# Fitting a nanobody to PrtN

A cysteine lies on a helix at the heart of this site on the pyocin activator protein PrtN from Rhodobacterales. All structures and binding changes here are computed predictions, not laboratory measurements.

Target sequence: MQTIWLLMAKHEGSAVISADRVRLDYFEGMSREVFIKKVDSGEIPLPLTRLGQGQKATKCIHITDLAKYIDDCTEAARKELKRKIN

Starting nanobody: EVQLVESGGGLVQPGGSLRLSCAASGFTDVLHFESWVRQAPGKGLEWVATIEPLTGTADYVDSVQGRFTISRDNAKKSLYLQMNSLRAEDTAVYYCARTQVDLSKPKLKIVKRGQGTLVTVSS

Predicted starting complex, target first:
Amino acid sequence: MQTIWLLMAKHEGSAVISADRVRLDYFEGMSREVFIKKVDSGEIPLPLTRLGQGQKATKCIHITDLAKYIDDCTEAARKELKRKIN
Amino acid sequence: EVQLVESGGGLVQPGGSLRLSCAASGFTDVLHFESWVRQAPGKGLEWVATIEPLTGTADYVDSVQGRFTISRDNAKKSLYLQMNSLRAEDTAVYYCARTQVDLSKPKLKIVKRGQGTLVTVSS
């Protein structure tokens, strides 16, 4: 089962998810300000998209970018597990 | 909140087999994995095997590859570790664990674990 399908099921089929929802669901314990700073700097490589205009523009993350990041982190975690044991 | 409880440990001779079991959560999450970890006397925790519950994709530490099989019975909501060709170095307390990928620092972290079941492999 692909990561994107699980994300779509969790996020009710939305193609974009607000950055704050992503933070709350996947980056537990990180403040809003720290999360946005790390995303803006590229430390967390999730491109931000603004939806809407003016002061109400919502910063969002596309579900395909989130799925790729999750998959990349999962692979890195598997490699870290093997390194620690060697 | 359901506690994780392991069973099936015991004393076996080298070359023997044991099957460990554990009640497992039915919840699905893209970060969620189910794992067996172990702690040998005087040593730290070591990852043994990990399974993604929905796909059945499994990964093993090299020292147990080909000898141990992790599996999940979704109907019984149970996690298993079949351990064959046991060796003295497999002696440890084995823990069933719910694990999760940490997206801030890509590694598996233990979210919840049981109290452990002792496996002793000795002549």

Each mutant is made from, and compared with, the best design so far, initially the starting nanobody. CDR1, CDR2 and CDR3 are its binding loops.

## Around target C73

Q: Binder L31 (CDR1) rests on target Y26 and I70. Binder L103 (CDR3) contacts both, plus F27 and C73, and its backbone hydrogen-bonds to target Y69. Which way, if any, would L31T with L103W move predicted binding?

A: Sharply downward. No reliable pose emerges. Tryptophan may overfill this hydrophobic patch, or threonine may cover too little of it.

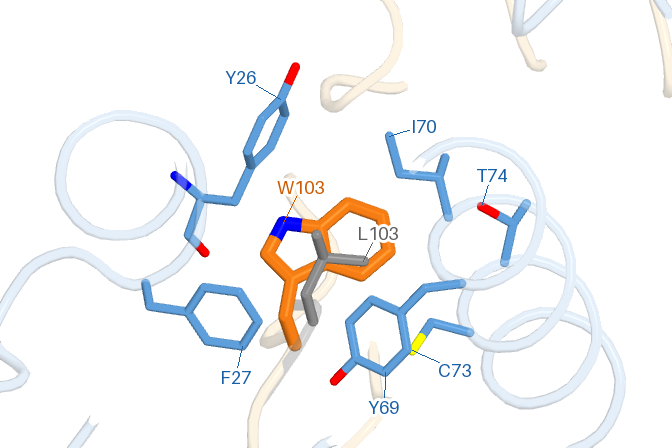
L103W (old side chain gray, new orange) among target Y26, F27, Y69, I70 and C73 (blue). Here and below, any dashes link polar atoms that lie close in one sampled model; only those that persist from model to model count as bonds in the text.

Q: Binder T57 (CDR2) grazes target R78, and binder V101 (CDR3) covers target C73, T74 and A77. Statement: T57Q with V101S would impair recognition. True?

A: True; predicted recognition is badly impaired, and the binder's placement becomes uncertain. Losing valine's nonpolar contact with the helix is a plausible cause.

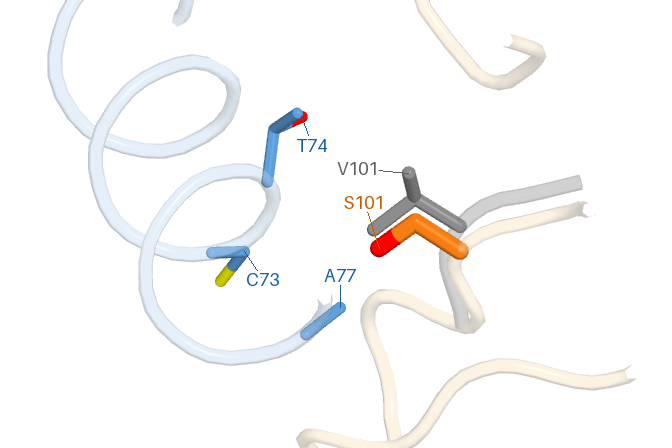
V101S beside target C73, T74 and A77.

## Along the helix bearing target R78

Q: In CDR2, L54 leans on target L6, while T57 brushes target R78. How does L54N with T57R compare with the best design so far?

A: It probably outperforms it, and both substitutions are kept. N54 retains target L6 and forms a backbone hydrogen bond with target M1. Binder R57 and F33 settle against target R78, and binder L103 against target Y69. The added contacts may outweigh repulsion between the arginines.

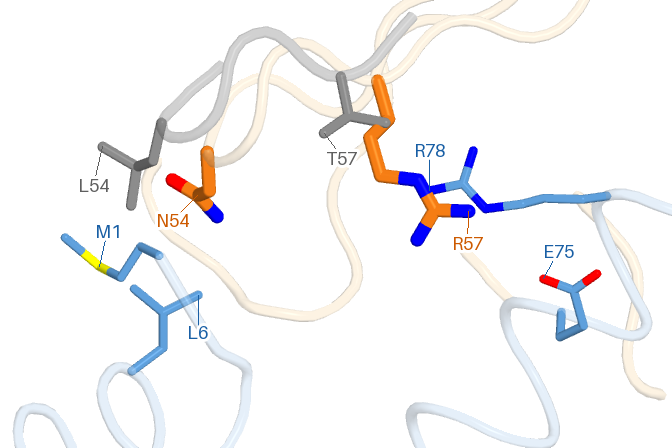
L54N and T57R with target M1, L6, E75 and R78.

Q: Binder F33 (CDR1) lies against target T74 and R78, and binder P106 (CDR3) against target C73. Does F33H with P106A tighten or loosen the modelled complex?

A: It tightens it, and both carry forward. A106 keeps target C73 and gains a backbone hydrogen bond with target A77, which binder L108 now only grazes. H33 scarcely reaches its old partners. Unlike proline, alanine has a backbone NH to donate, which may help, though neither substitution is tested alone.

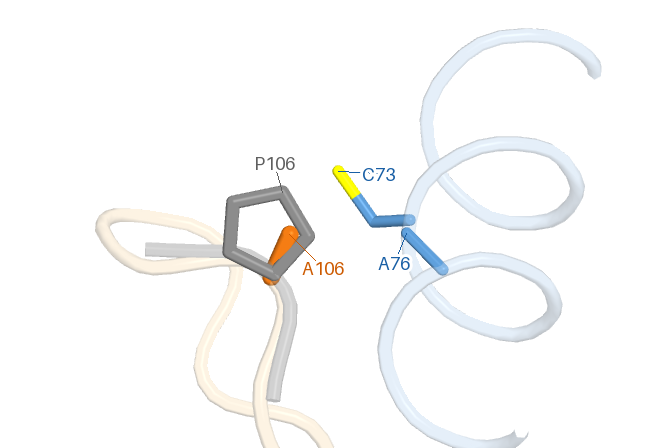
P106A beside target C73 and A76.

Q: Binder R57 now forms a salt bridge with target E75 while lying against R78. Binder L108 (CDR3) skims target A77 and L81. Where would R57P with L108W move predicted binding?

A: Far downward, leaving no dependable pose. Proline cannot form the salt bridge and may distort CDR2, while tryptophan may be too large.

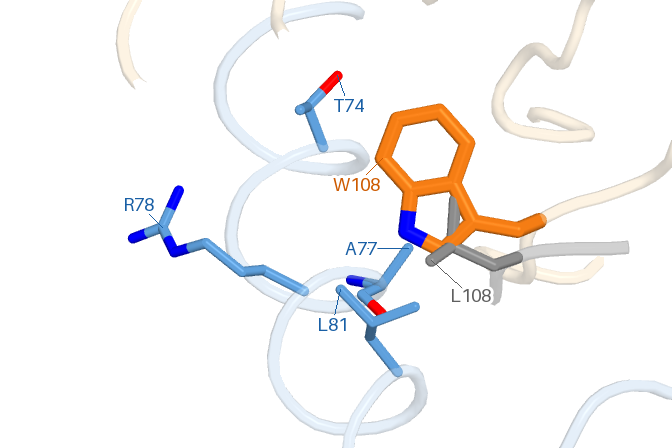
L108W near target T74, A77, R78 and L81.

## The hydrophobic patch and the edges of the site

Q: Binder L31 touches target I70, and binder A106 meets target C73 and A77. Statement: L31Y with A106V would impair recognition. True?

A: True, and severely so in the prediction. Y31 shifts to target Y26, V106 loses the backbone hydrogen bond, and binder E52 loses its salt bridge with target R78. Extra bulk at either position may displace the binder.

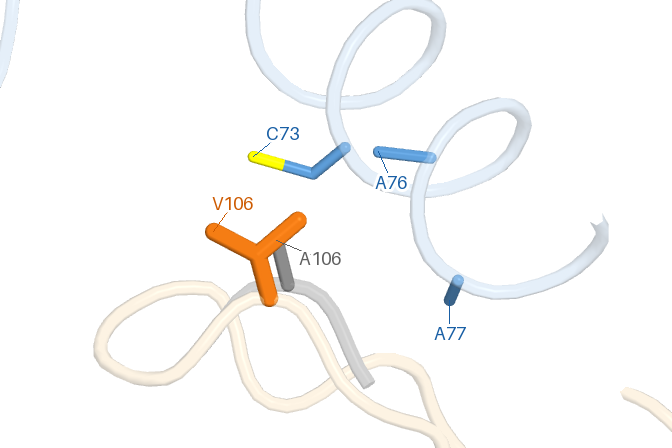
A106V beside target C73, A76 and A77.

Q: Binder V30 (CDR1) nestles against target L6, L7 and I70, and binder I110 (CDR3) against target I85. How does V30I with I110E measure up?

A: It probably underperforms the best design so far. I30 keeps the same partners, but binder position 110 and framework V37, L45 and W47 all lose target I85. A new salt bridge from binder D59 to target K82 apparently cannot replace that hydrophobic cluster.

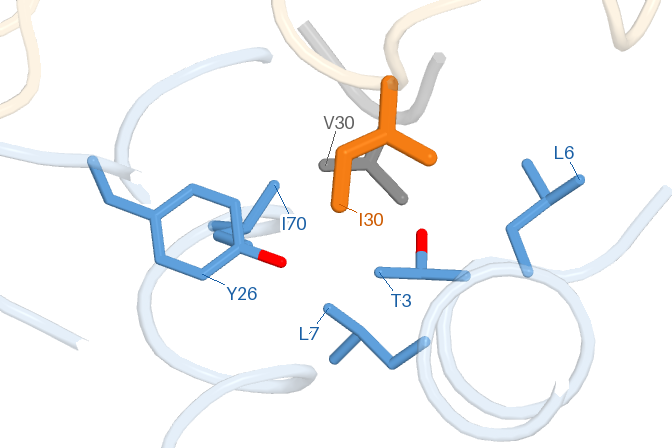
V30I among target T3, L6, L7, Y26 and I70.

Q: Binder N54 rests on target L6, and binder A106 on target C73, with its backbone bonded to A77. Does N54D with A106S tighten or loosen the modelled complex?

A: It loosens it. S106 preserves alanine's contacts, but D54 only brushes target Q2 and L6. A charge may be unwelcome beside that leucine, although serine could also contribute.

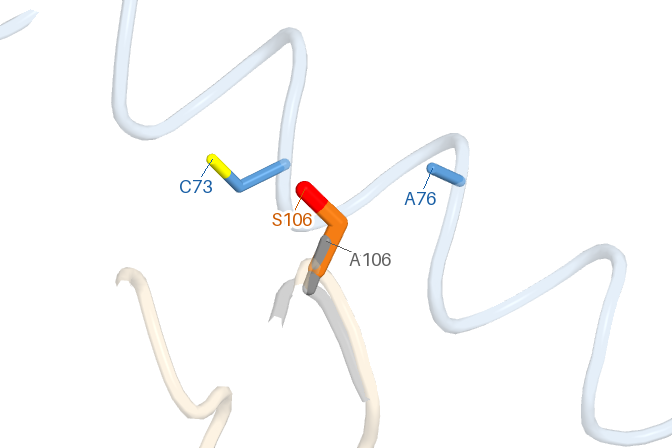
A106S beside target C73 and A76.

## The charged patch and the aromatic rim

Q: Binder T55 (CDR2) has no lasting target contact, while binder R57 engages target E75 and R78. In what direction would T55I with R57E move predicted binding?

A: Downward. I55 reaches target Q2 and E57 pairs with target R78, but the E75 bridge disappears, as does binder E52's bridge to R78. The two binder glutamates may compete for one arginine.

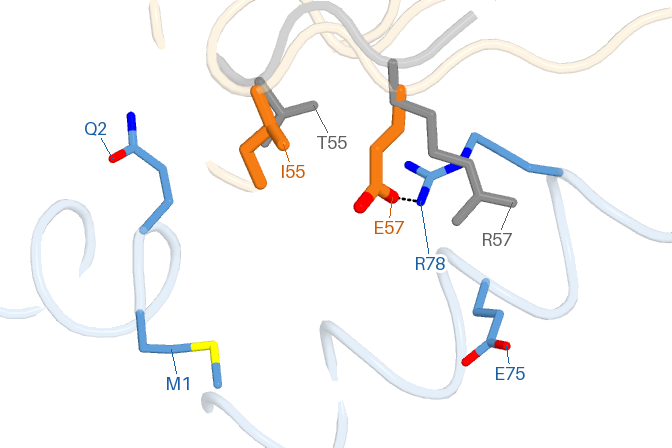
R57E and T55I with target M1, Q2, E75 and R78.

Q: Binder R57 pairs with target E75, and binder V101 covers target C73 and T74. Statement: R57Y with V101S would impair recognition. True?

A: True; predicted recognition falls steeply, with no trustworthy pose. Both mutants containing V101S end this way, suggesting that valine matters, but both also change position 57.

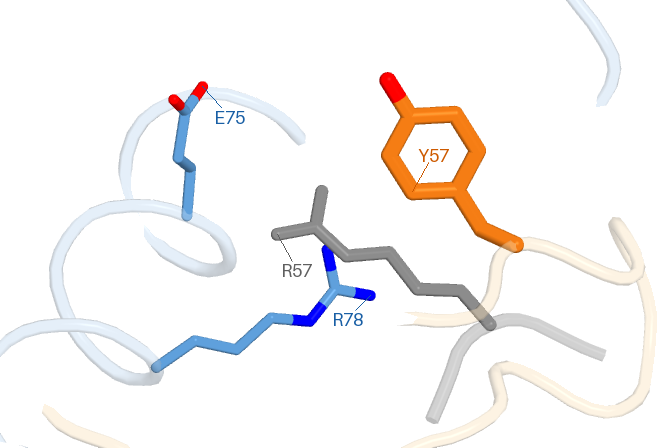
R57Y near target E75 and R78.

Q: Binder L31 contacts target I70, while binder S104 (CDR3) just reaches target F27 and M30. How does L31E with S104I fare against the best design so far?

A: It probably falls far short. I104 does lie against F27 and M30, but E31 trades target I70 for Y26, and framework contacts with target L81 and I85 are lost. Placing a charge in the hydrophobic patch is a likely cost.

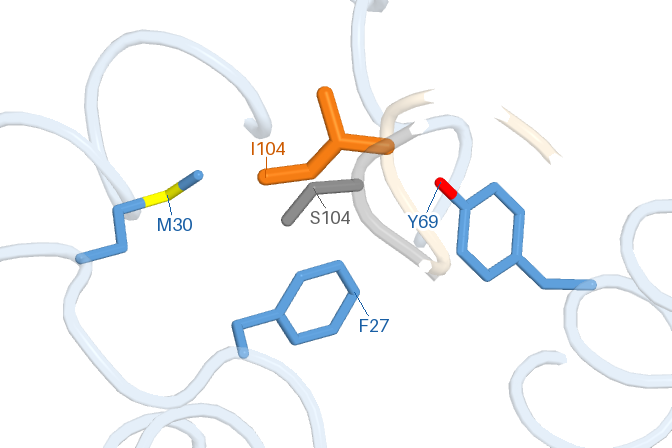
S104I near target F27, M30 and Y69.

Q: Binder D29 (CDR1) has no steady target partner, and binder A106 meets target C73 and A77. Does D29H with A106D tighten or loosen the modelled complex?

A: It loosens it greatly. Binder H29 and V30 gain target Y26, while D106 keeps alanine's contacts and adds target A76, so the contacts do not explain the result. Partly burying aspartate's charge might.

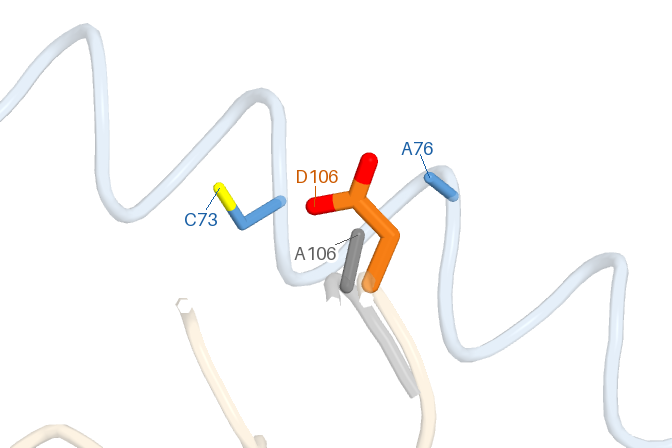
A106D beside target C73 and A76.

Q: Binder R57 engages target E75 and R78, and binder L103 sits among target Y26, F27, Y69, I70 and C73. Which way would R57G with L103F move predicted binding?

A: Steeply downward, and the pose is unresolved. Both aromatic replacements at 103 accompany this result, hinting at a leucine-sized pocket, though glycine also removes arginine's side-chain contacts.

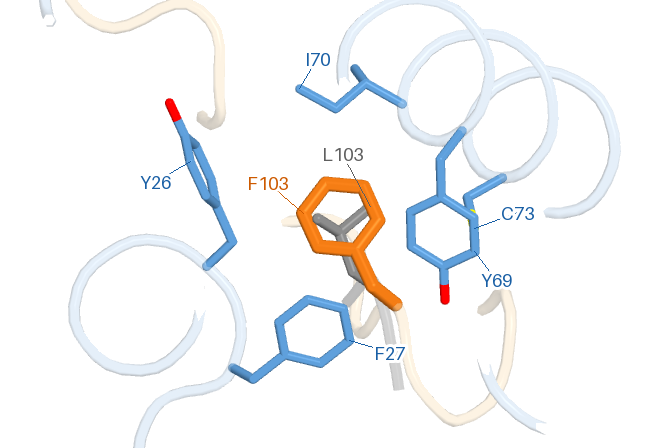
L103F among target Y26, F27, Y69, I70 and C73.

Q: Binder V30 touches target L6, L7 and I70, and binder R57 pairs with target E75. Statement: V30I with R57E would impair recognition. True?

A: True, in the prediction. I30 adds target Y26, but E57 again pairs with target R78 as the E75 bridge and binder E52's bridge vanish. The repetition points toward charge reversal without clearing V30I.

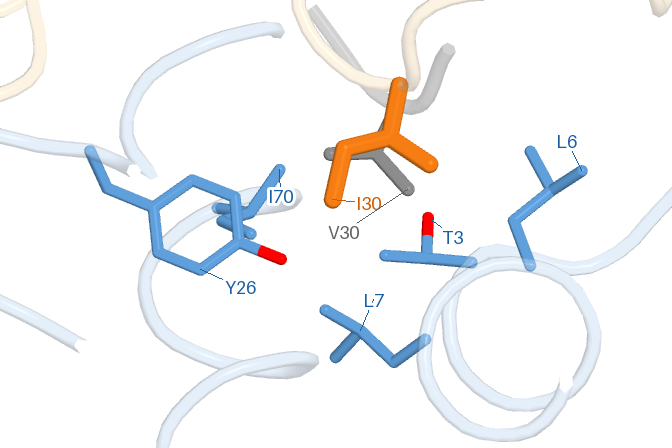
V30I with target T3, L6, L7, Y26 and I70.

## Around target L81

Q: In CDR2, T50 contacts target L81, and D59 forms a salt bridge with target R78. How does T50I with D59S compare with the best design so far?

A: It probably underperforms. I50 keeps L81, S59 offers R78 only a hydrogen bond, and binder A106 loses its backbone bond to target A77. Weaker charge pairing may be responsible.

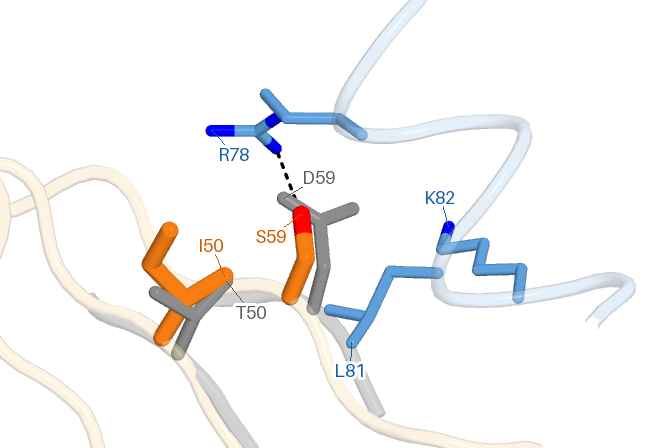
D59S and T50I with target R78, L81 and K82.

Q: In CDR3, K107 sits near the similarly charged target R83, and L108 skims target A77 and L81. Does K107R with L108F tighten or loosen the modelled complex?

A: It tightens it, and both are kept. F108 lies against target A77, R78 and L81, while R107 grazes target A77 and E80, away from R83. Fuller packing, reduced repulsion or both could explain the gain.

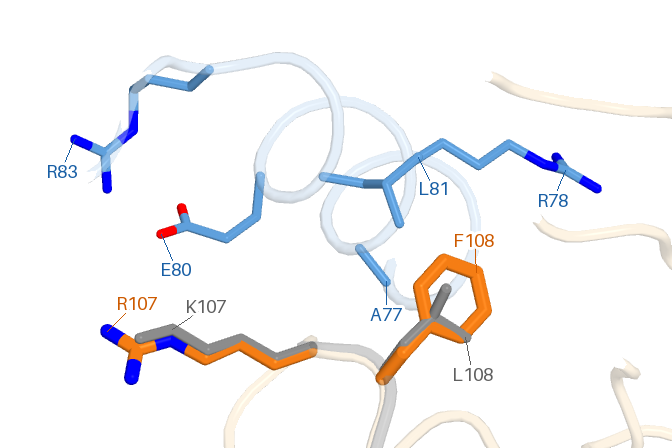
L108F and K107R with target A77, R78, E80, L81 and R83.

## The whole interface

The overall best design carries F33H, L54N, T57R, P106A, K107R and L108F, and is predicted to bind far better than the starting nanobody.

Final sequence: EVQLVESGGGLVQPGGSLRLSCAASGFTDVLHHESWVRQAPGKGLEWVATIEPNTGRADYVDSVQGRFTISRDNAKKSLYLQMNSLRAEDTAVYYCARTQVDLSKARFKIVKRGQGTLVTVSS

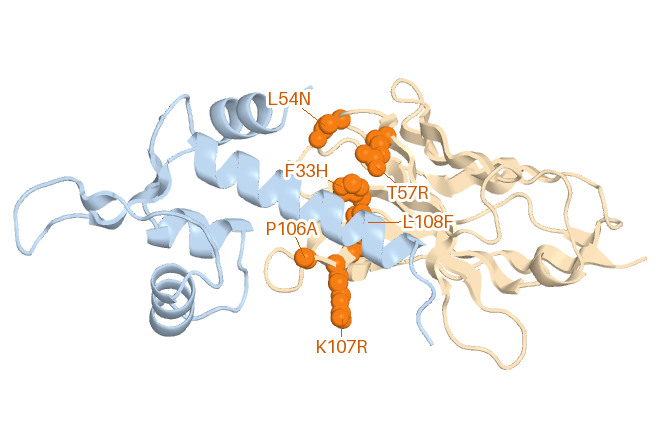
The final complex, with the target pale blue, the binder pale orange and changed side chains as orange spheres.

What does PrtN want from a binder? Substitutions always come in pairs here, so single-position preferences are inferences.

The predictions favor medium-sized aliphatic side chains on the hydrophobic patch: binder V30 and L31 at target I70, V101 at target C73 and T74, and L103 among the target's aromatic rings. They also favor a small alanine at binder 106, bonded through its backbone to target A77, and a neutral residue at binder 54 beside target L6.

Along the helix, they favor complementary charges, with binder R57 facing target E75 and binder E52 and D59 around target R78. Binder F108, W47 and V61 supply nonpolar cover for target L81.

They disfavor aromatics at binder 103, serine at 101, polar or bulky replacements at 31, side chains larger than alanine at 106, acids at 54 or 110, and giving up the charges of R57 or D59.